The starting design was a 65-residue minibinder whose two helices lay against strands and neighbouring loops of a putative pterin-4-alpha-carbinolamine dehydratase from Cellulophaga.

Target sequence: MEALSILEIERILEQLDGWEYIDGAIETSFQFENFKEAFTIMTRIAFECEAQGHHPDWSNVYNSLHIRLNTHDVEGVTEKDFRLARAIESIVDSE

Starting binder: DALIRRIENDAEIIVESLIKYLYYYRLYEEGGGEDREEYARKMRVYSRIARRAFKRFLRRLKRLQ

The two are predicted to dock like this:
């Protein structure tokens, strides 16, 4: 598996609103109603991460959730990162 | 009533995120020095949050019809 080129990443991001390519990873941010909602969403994302075998670098402060994805083995962004990003969007949109 | 409460909360998030955006915009414009890139990053974060909250707000508002 190889890291995607910047052109490929930018093309995919045109169809994935809310994500940006920064310093070798794709990133996004969410803000929810409260901590309970943020934690619930994180829990749903965590189950999906286990199912895909791929995990984010993320942080949560109260109702804010920041997510950064890359593939450490290749030190870049791969289709695994976008697959997880799309699943995260689906989870958040179901609220 | 749960839908109305969620719509109201989305509006609050929109307002709060725009206020934070403007706060970091002001710091960015004041020069920031080595922190200028961090201020720009914060602006992108809150702009993103505002846009997501607005999209969610509109989606939920449509459900009241």
């Amino acid at each position: 598996m190889e890291a995607l080129s910047i052109l490929e990443i930018e093309r995919i991001l045109e169809q994935l609103d809310g994500w940006e390519y920064i310093d070798g990873a794709i990133e996004t941010s969410f803000q929810f109603e409260n901590f309970k909602e943020a934690f619930t969403i994180m829990t749903r994302i965590a189950f999906e991460c286990e199912a895909q075998g791929h995990h984010p670098d993320w942080s949560n402060v109260y109702n804010s959730l920041h997510i950064r994805l890359n593939t450490h083995d290749v030190e870049g962004v791969t289709e695994k990162d976008f697959r997880l990003a799309r699943a995260i969007e689906s989870i958040v949109d179901s609220e | 009533d749960a839908l109305i409460r969620r719509i109201e909360n989305d509006a609050e998030i929109i307002v709060e995120s725009l206020i934070k955006y403007l706060y970091y915009y002001r710091l960015y414009e004041e020069g920031g020095g080595e922190d200028r890139e961090e201020y720009a990053r914060k602006m992108r974060v809150y702009s993103r949050i505002a846009r997501r909250a607005f999209k969610r707000f509109l989606r939920r508002l449509k459900r009241l019809q």

All structures and outcomes were computed from models of the interface, and none was measured. Binder helix 2 supplied most of the contacts, with R44, R48, I49, R52 and R56 lying along target G18, E20 and T28 to Q31 and reaching E89. From helix 1, I13 rested on target Q31 and F32, and N9 on E33. Each step made one substitution in the incumbent, the best design up to that point.

## Step 1: R52W

Binder R52 hydrogen-bonded to target T28 and the S29 backbone, lay against F30 and formed a salt bridge with E89. The R52W variant's predicted engagement with the target fell sharply, and the starting design was retained. The tryptophan could not be placed reliably; its bulky, rigid ring may have fitted this site poorly.

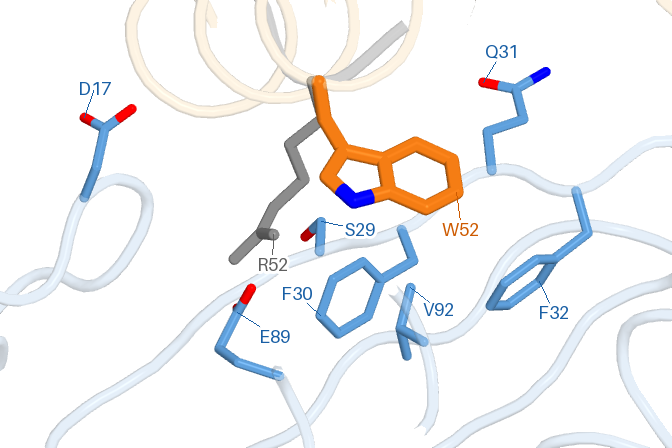
R52W, with the old side chain gray, the new one orange and target residues, including S29, F30 and E89, blue. Dashes in these pictures mark polar contacts in a single prediction; the discussion ignores those that don't recur across predictions.

## Step 2: R48N

Binder R48 paired with target E20, lay against T28 and S29, and hydrogen-bonded to S29 and the G18 backbone. With R48N, predicted binding went up, and the variant became the incumbent. Asparagine touched target G18 and hydrogen-bonded to T28 and the backbones of G18 and S29. A compact amide apparently suited this spot well enough to outweigh the lost salt bridge.

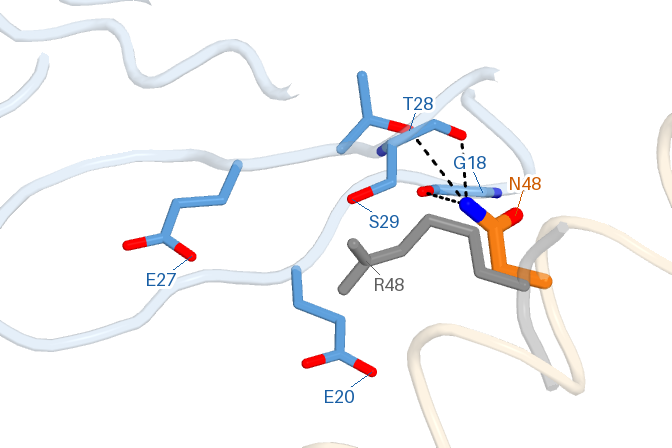
R48N beside target G18, E20, T28 and S29.

## Step 3: N9S

Binder N9, on helix 1, leaned on the target loop residue E33. Variant N9S behaved in the model as an improved binder and was carried forward. Serine touched the same glutamate, so the contacts did not explain the gain.

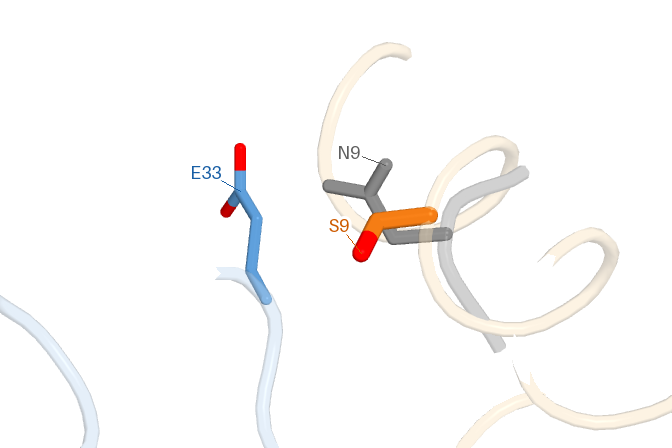
N9S beside target E33.

## Step 4: R60K

Binder R60, late in helix 2, only grazed the target's terminal E95. The R60K variant's predicted engagement faded, and arginine stayed. Lysine kept both the charge and the marginal contact, leaving no evident cause for the loss.

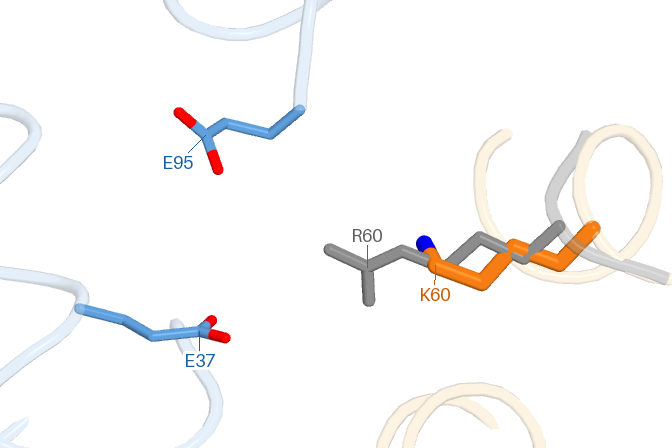
R60K with target E37 and E95.

## Step 5: R59Y

The adjacent binder residue, R59, hydrogen-bonded to the backbone of target E95. When R59Y was made, computed binding went down, and the substitution was dropped. Tyrosine found no lasting partner, although binder R52 regained a bond to the target S29 backbone that had lapsed since the start. Removing a flexible cation beside the target's acidic end probably accounted for the decline.

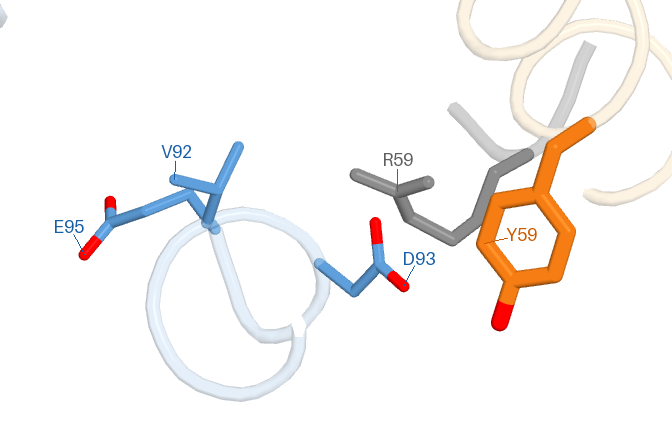
R59Y with target V92, D93 and E95.

## Step 6: R52H

In the incumbent, binder R52 hydrogen-bonded to target T28, rested on F30 and paired with E89. Variant R52H was predicted to be a stronger binder and became the incumbent. Histidine kept the T28 and F30 contacts, while binder K55 took over the salt bridge to E89. Binder R44 gained contact with target I22, and binder I49 with F30, though binder N48 lost its hydrogen bonds to T28 and S29. A small polar ring may have let the helix settle in a way that neither arginine nor tryptophan allowed.

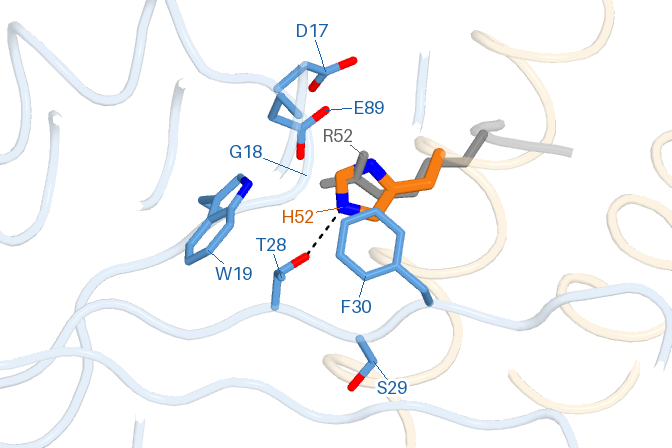
R52H among target T28, S29, F30 and E89.

## Step 7: R6K

Binder R6, early in helix 1, brushed target E95. The R6K variant's modelled engagement remained steady, and the incumbent stood. Lysine made no persistent contact, suggesting that the original one contributed little.

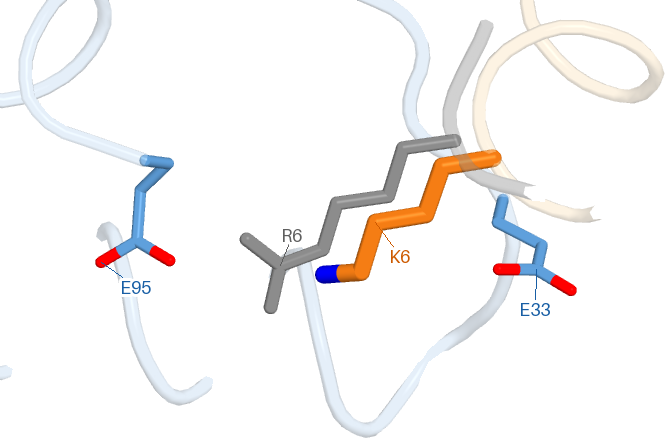
R6K with target E33 and E95.

## Step 8: N48F

Binder N48 now rested only against target G18. With N48F, expected binding dropped, so asparagine was kept. Phenylalanine spread over target G18 to E20 and E27 to S29, but binder R44 lost its packing and salt bridge with E20, which paired with binder R51 instead. As with arginine here, a large side chain touched more yet fared worse than asparagine, perhaps by crowding a largely polar patch.

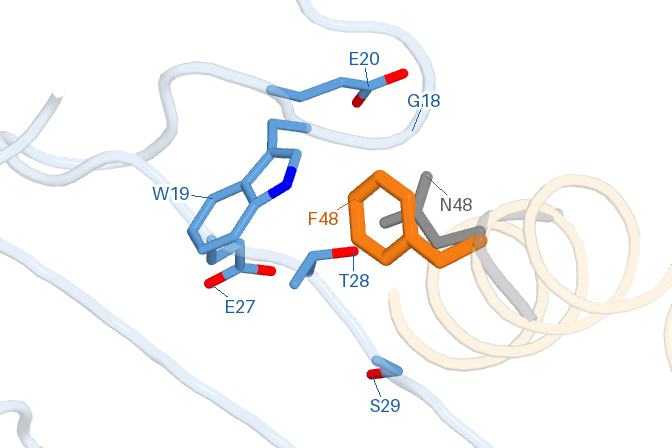
N48F against target G18 to E20 and E27 to S29.

## Step 9: E8L

Binder E8, on helix 1, had no stable partner on the target. Variant E8L was computed to bind about as well as the incumbent and was not adopted. Leucine also stayed unengaged, so its hydrophobic surface presumably added nothing to the interface.

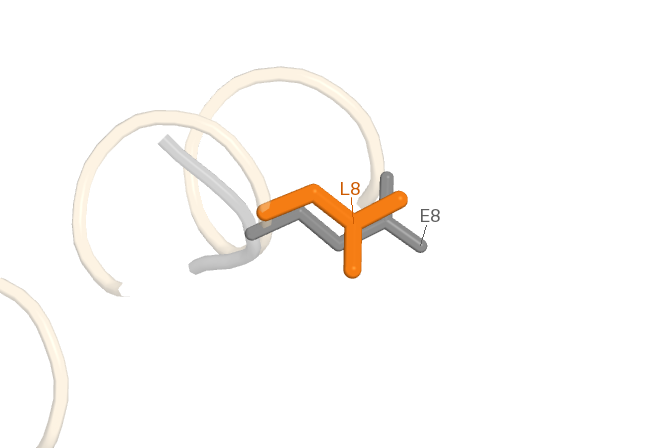
E8L, with no target residue near enough to draw.

## Step 10: K55R

Binder K55, on helix 2, formed salt bridges with E89 and D93 on a target helix. The K55R variant's predicted engagement held level, and lysine remained. Arginine kept target E89 but exchanged D93 for D17, making a salt bridge and a backbone hydrogen bond there. One acidic partner seemingly compensated for the other.

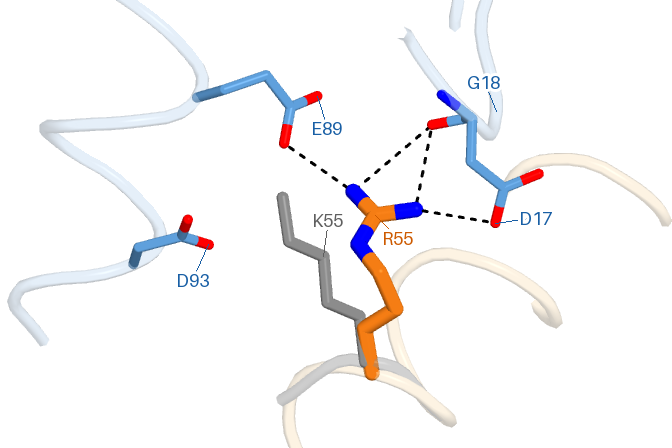
K55R among target D17, E89 and D93.

## Step 11: R59K

Binder R59 by now lay against target D93. On making R59K, computed binding stayed put, as did the incumbent. Lysine preserved the contact, and binder R56 gained one with target F32. Taken with the earlier tyrosine, this suggested that either flexible cation could serve here.

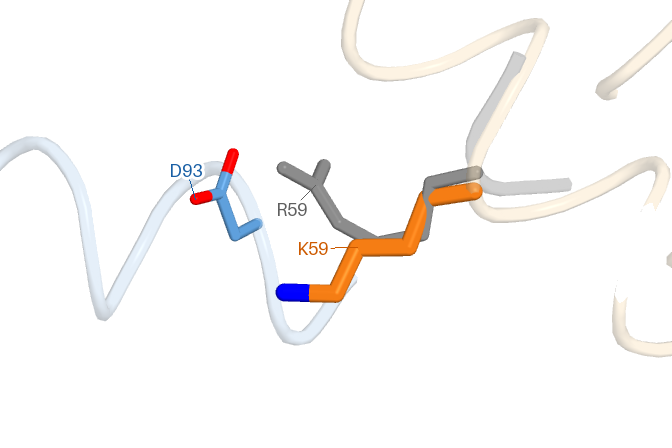
R59K beside target D93.

## Step 12: E30R

Binder E30, late in helix 1, made no sustained contact with the target. Variant E30R behaved as the incumbent's equal in predicted binding and was set aside. Arginine found no partner either, so the charge reversal was probably too remote to matter.

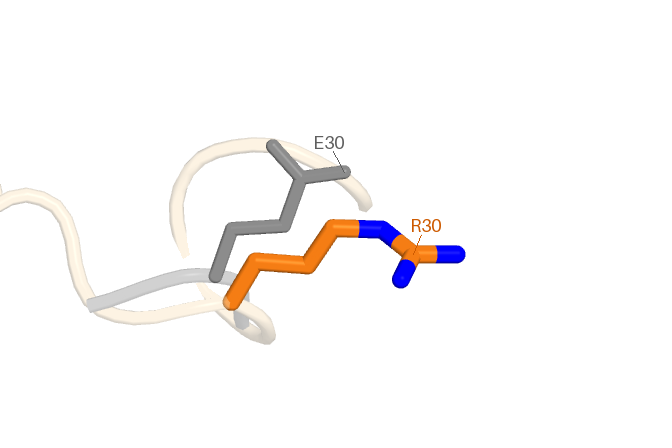
E30R, with no target residue in drawing range.

## Step 13: I19A

Binder I19, midway along helix 1, lay outside the interface. The I19A variant's expected engagement was essentially unchanged, and isoleucine was retained. Alanine likewise stayed clear of the target, which suggested that the interface did not depend on bulk here.

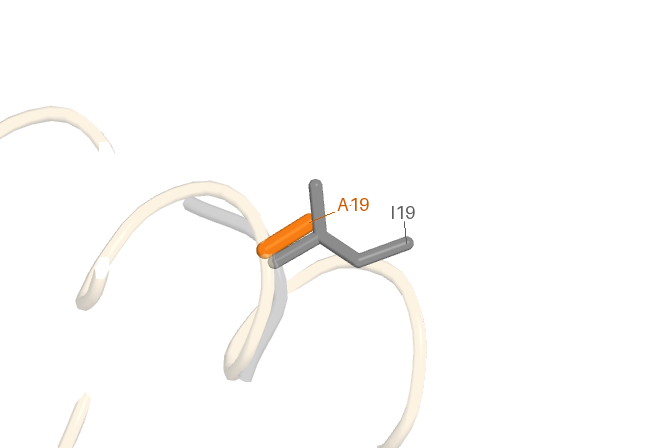
I19A, with no target residue close enough to show.

## Step 14: K20N

Its binder neighbour K20 also lacked a regular target contact. With K20N, modelled binding stayed about the same, and the incumbent was kept. Asparagine was equally unpaired, and the positive charge appeared dispensable.

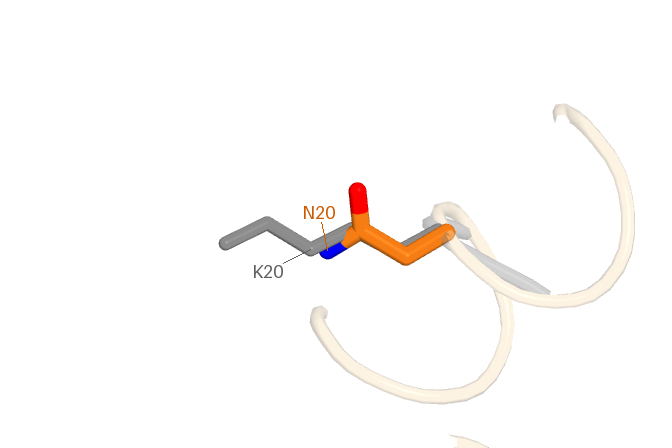
K20N, too far from the target for its residues to appear.

## Step 15: E37R

Binder E37, early in helix 2, held no consistent contact with the target. Variant E37R was modelled as an equivalent binder and was not taken forward. Arginine engaged nothing, implying that extra positive charge was of little use without an acidic partner nearby.

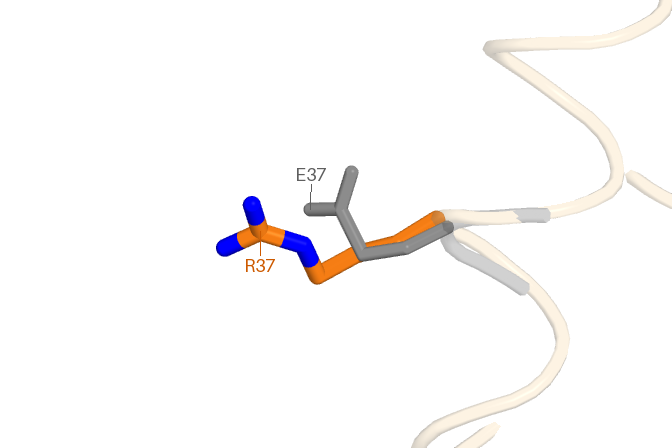
E37R, with no target residue nearby to draw.

## Step 16: F57Y

Binder F57, on helix 2, did not settle against the target. The F57Y variant's computed engagement remained level, and phenylalanine stayed. Tyrosine made no stable contact either, its added hydroxyl presumably lying out of the target's reach.

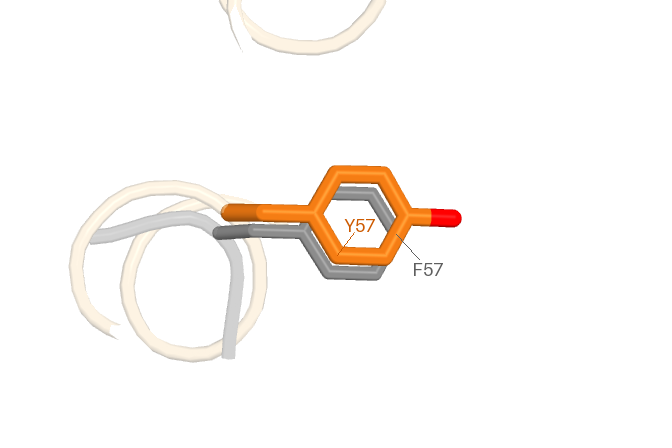
F57Y, with no target residue close enough to include.

## Step 17: R5H

Binder R5, on helix 1, formed a salt bridge with target E33. When R5H was introduced, predicted binding held steady, leaving the incumbent in place. Histidine lay against E33 and hydrogen-bonded to it, which plausibly offset the lost ion pair.

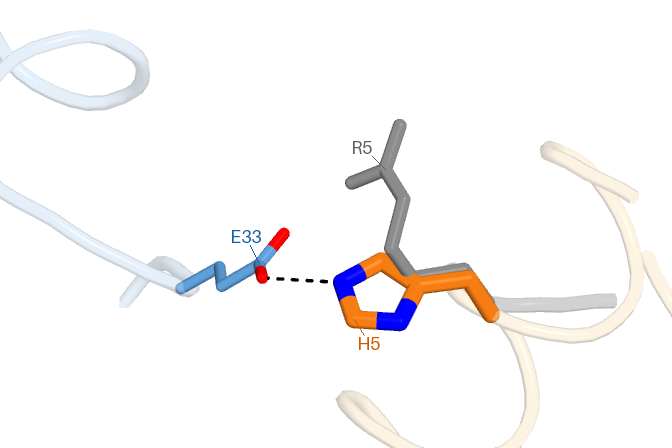
R5H beside target E33.

## Step 18: R6Q

Binder R6 still made only glancing contact with target E95. Variant R6Q matched the incumbent in expected binding and was not adopted. Glutamine, like lysine, had no lasting partner, so neither the contact nor the charge seemed important.

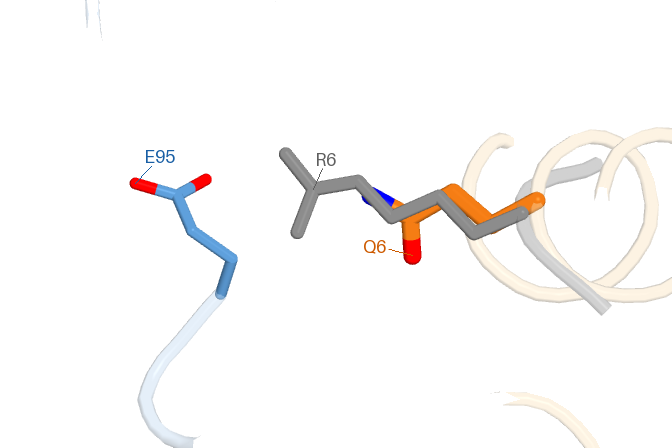
R6Q with target E95.

## The resulting design and the target's preferences

The best design was R48N+N9S+R52H. It was predicted to bind far better than the starting design, through a confidently modelled interface.

Final binder: DALIRRIESDAEIIVESLIKYLYYYRLYEEGGGEDREEYARKMRVYSNIARHAFKRFLRRLKRLQ

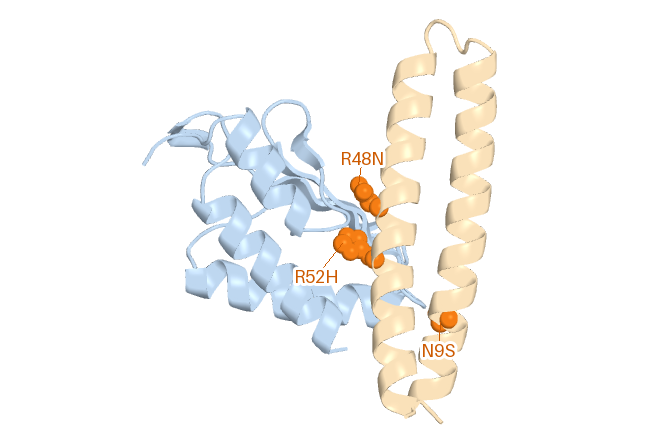
The final complex, with the target pale blue, the binder pale orange and the side chains of R48N+N9S+R52H as orange spheres.

The predictions favored a binder helix laid along the target's T28 to Q31 strand, with compact polar side chains at its centre: asparagine at 48 against target G18, and histidine at 52 against T28 and F30. Binder I13 and I49 supplied hydrophobic packing across target S29 to F32, and binder R56 hydrogen-bonded to the Q31 backbone, although these positions were never varied. Beside target E33, serine was preferred to asparagine at binder position 9, while arginine and histidine served equally at 5.

Around this centre, the favored design met the target's acidic residues with flexible cations: binder R44 at target E20, R51 at D17, K55 at E89 and D93, R59 at D93, and R60 at the E95 backbone. Lysine and arginine were interchangeable at 55 and 59, but arginine was preferred at 60. The predictions argued against tryptophan at 52, phenylalanine at 48 and tyrosine at 59, and showed no benefit from the substitutions made away from the interface.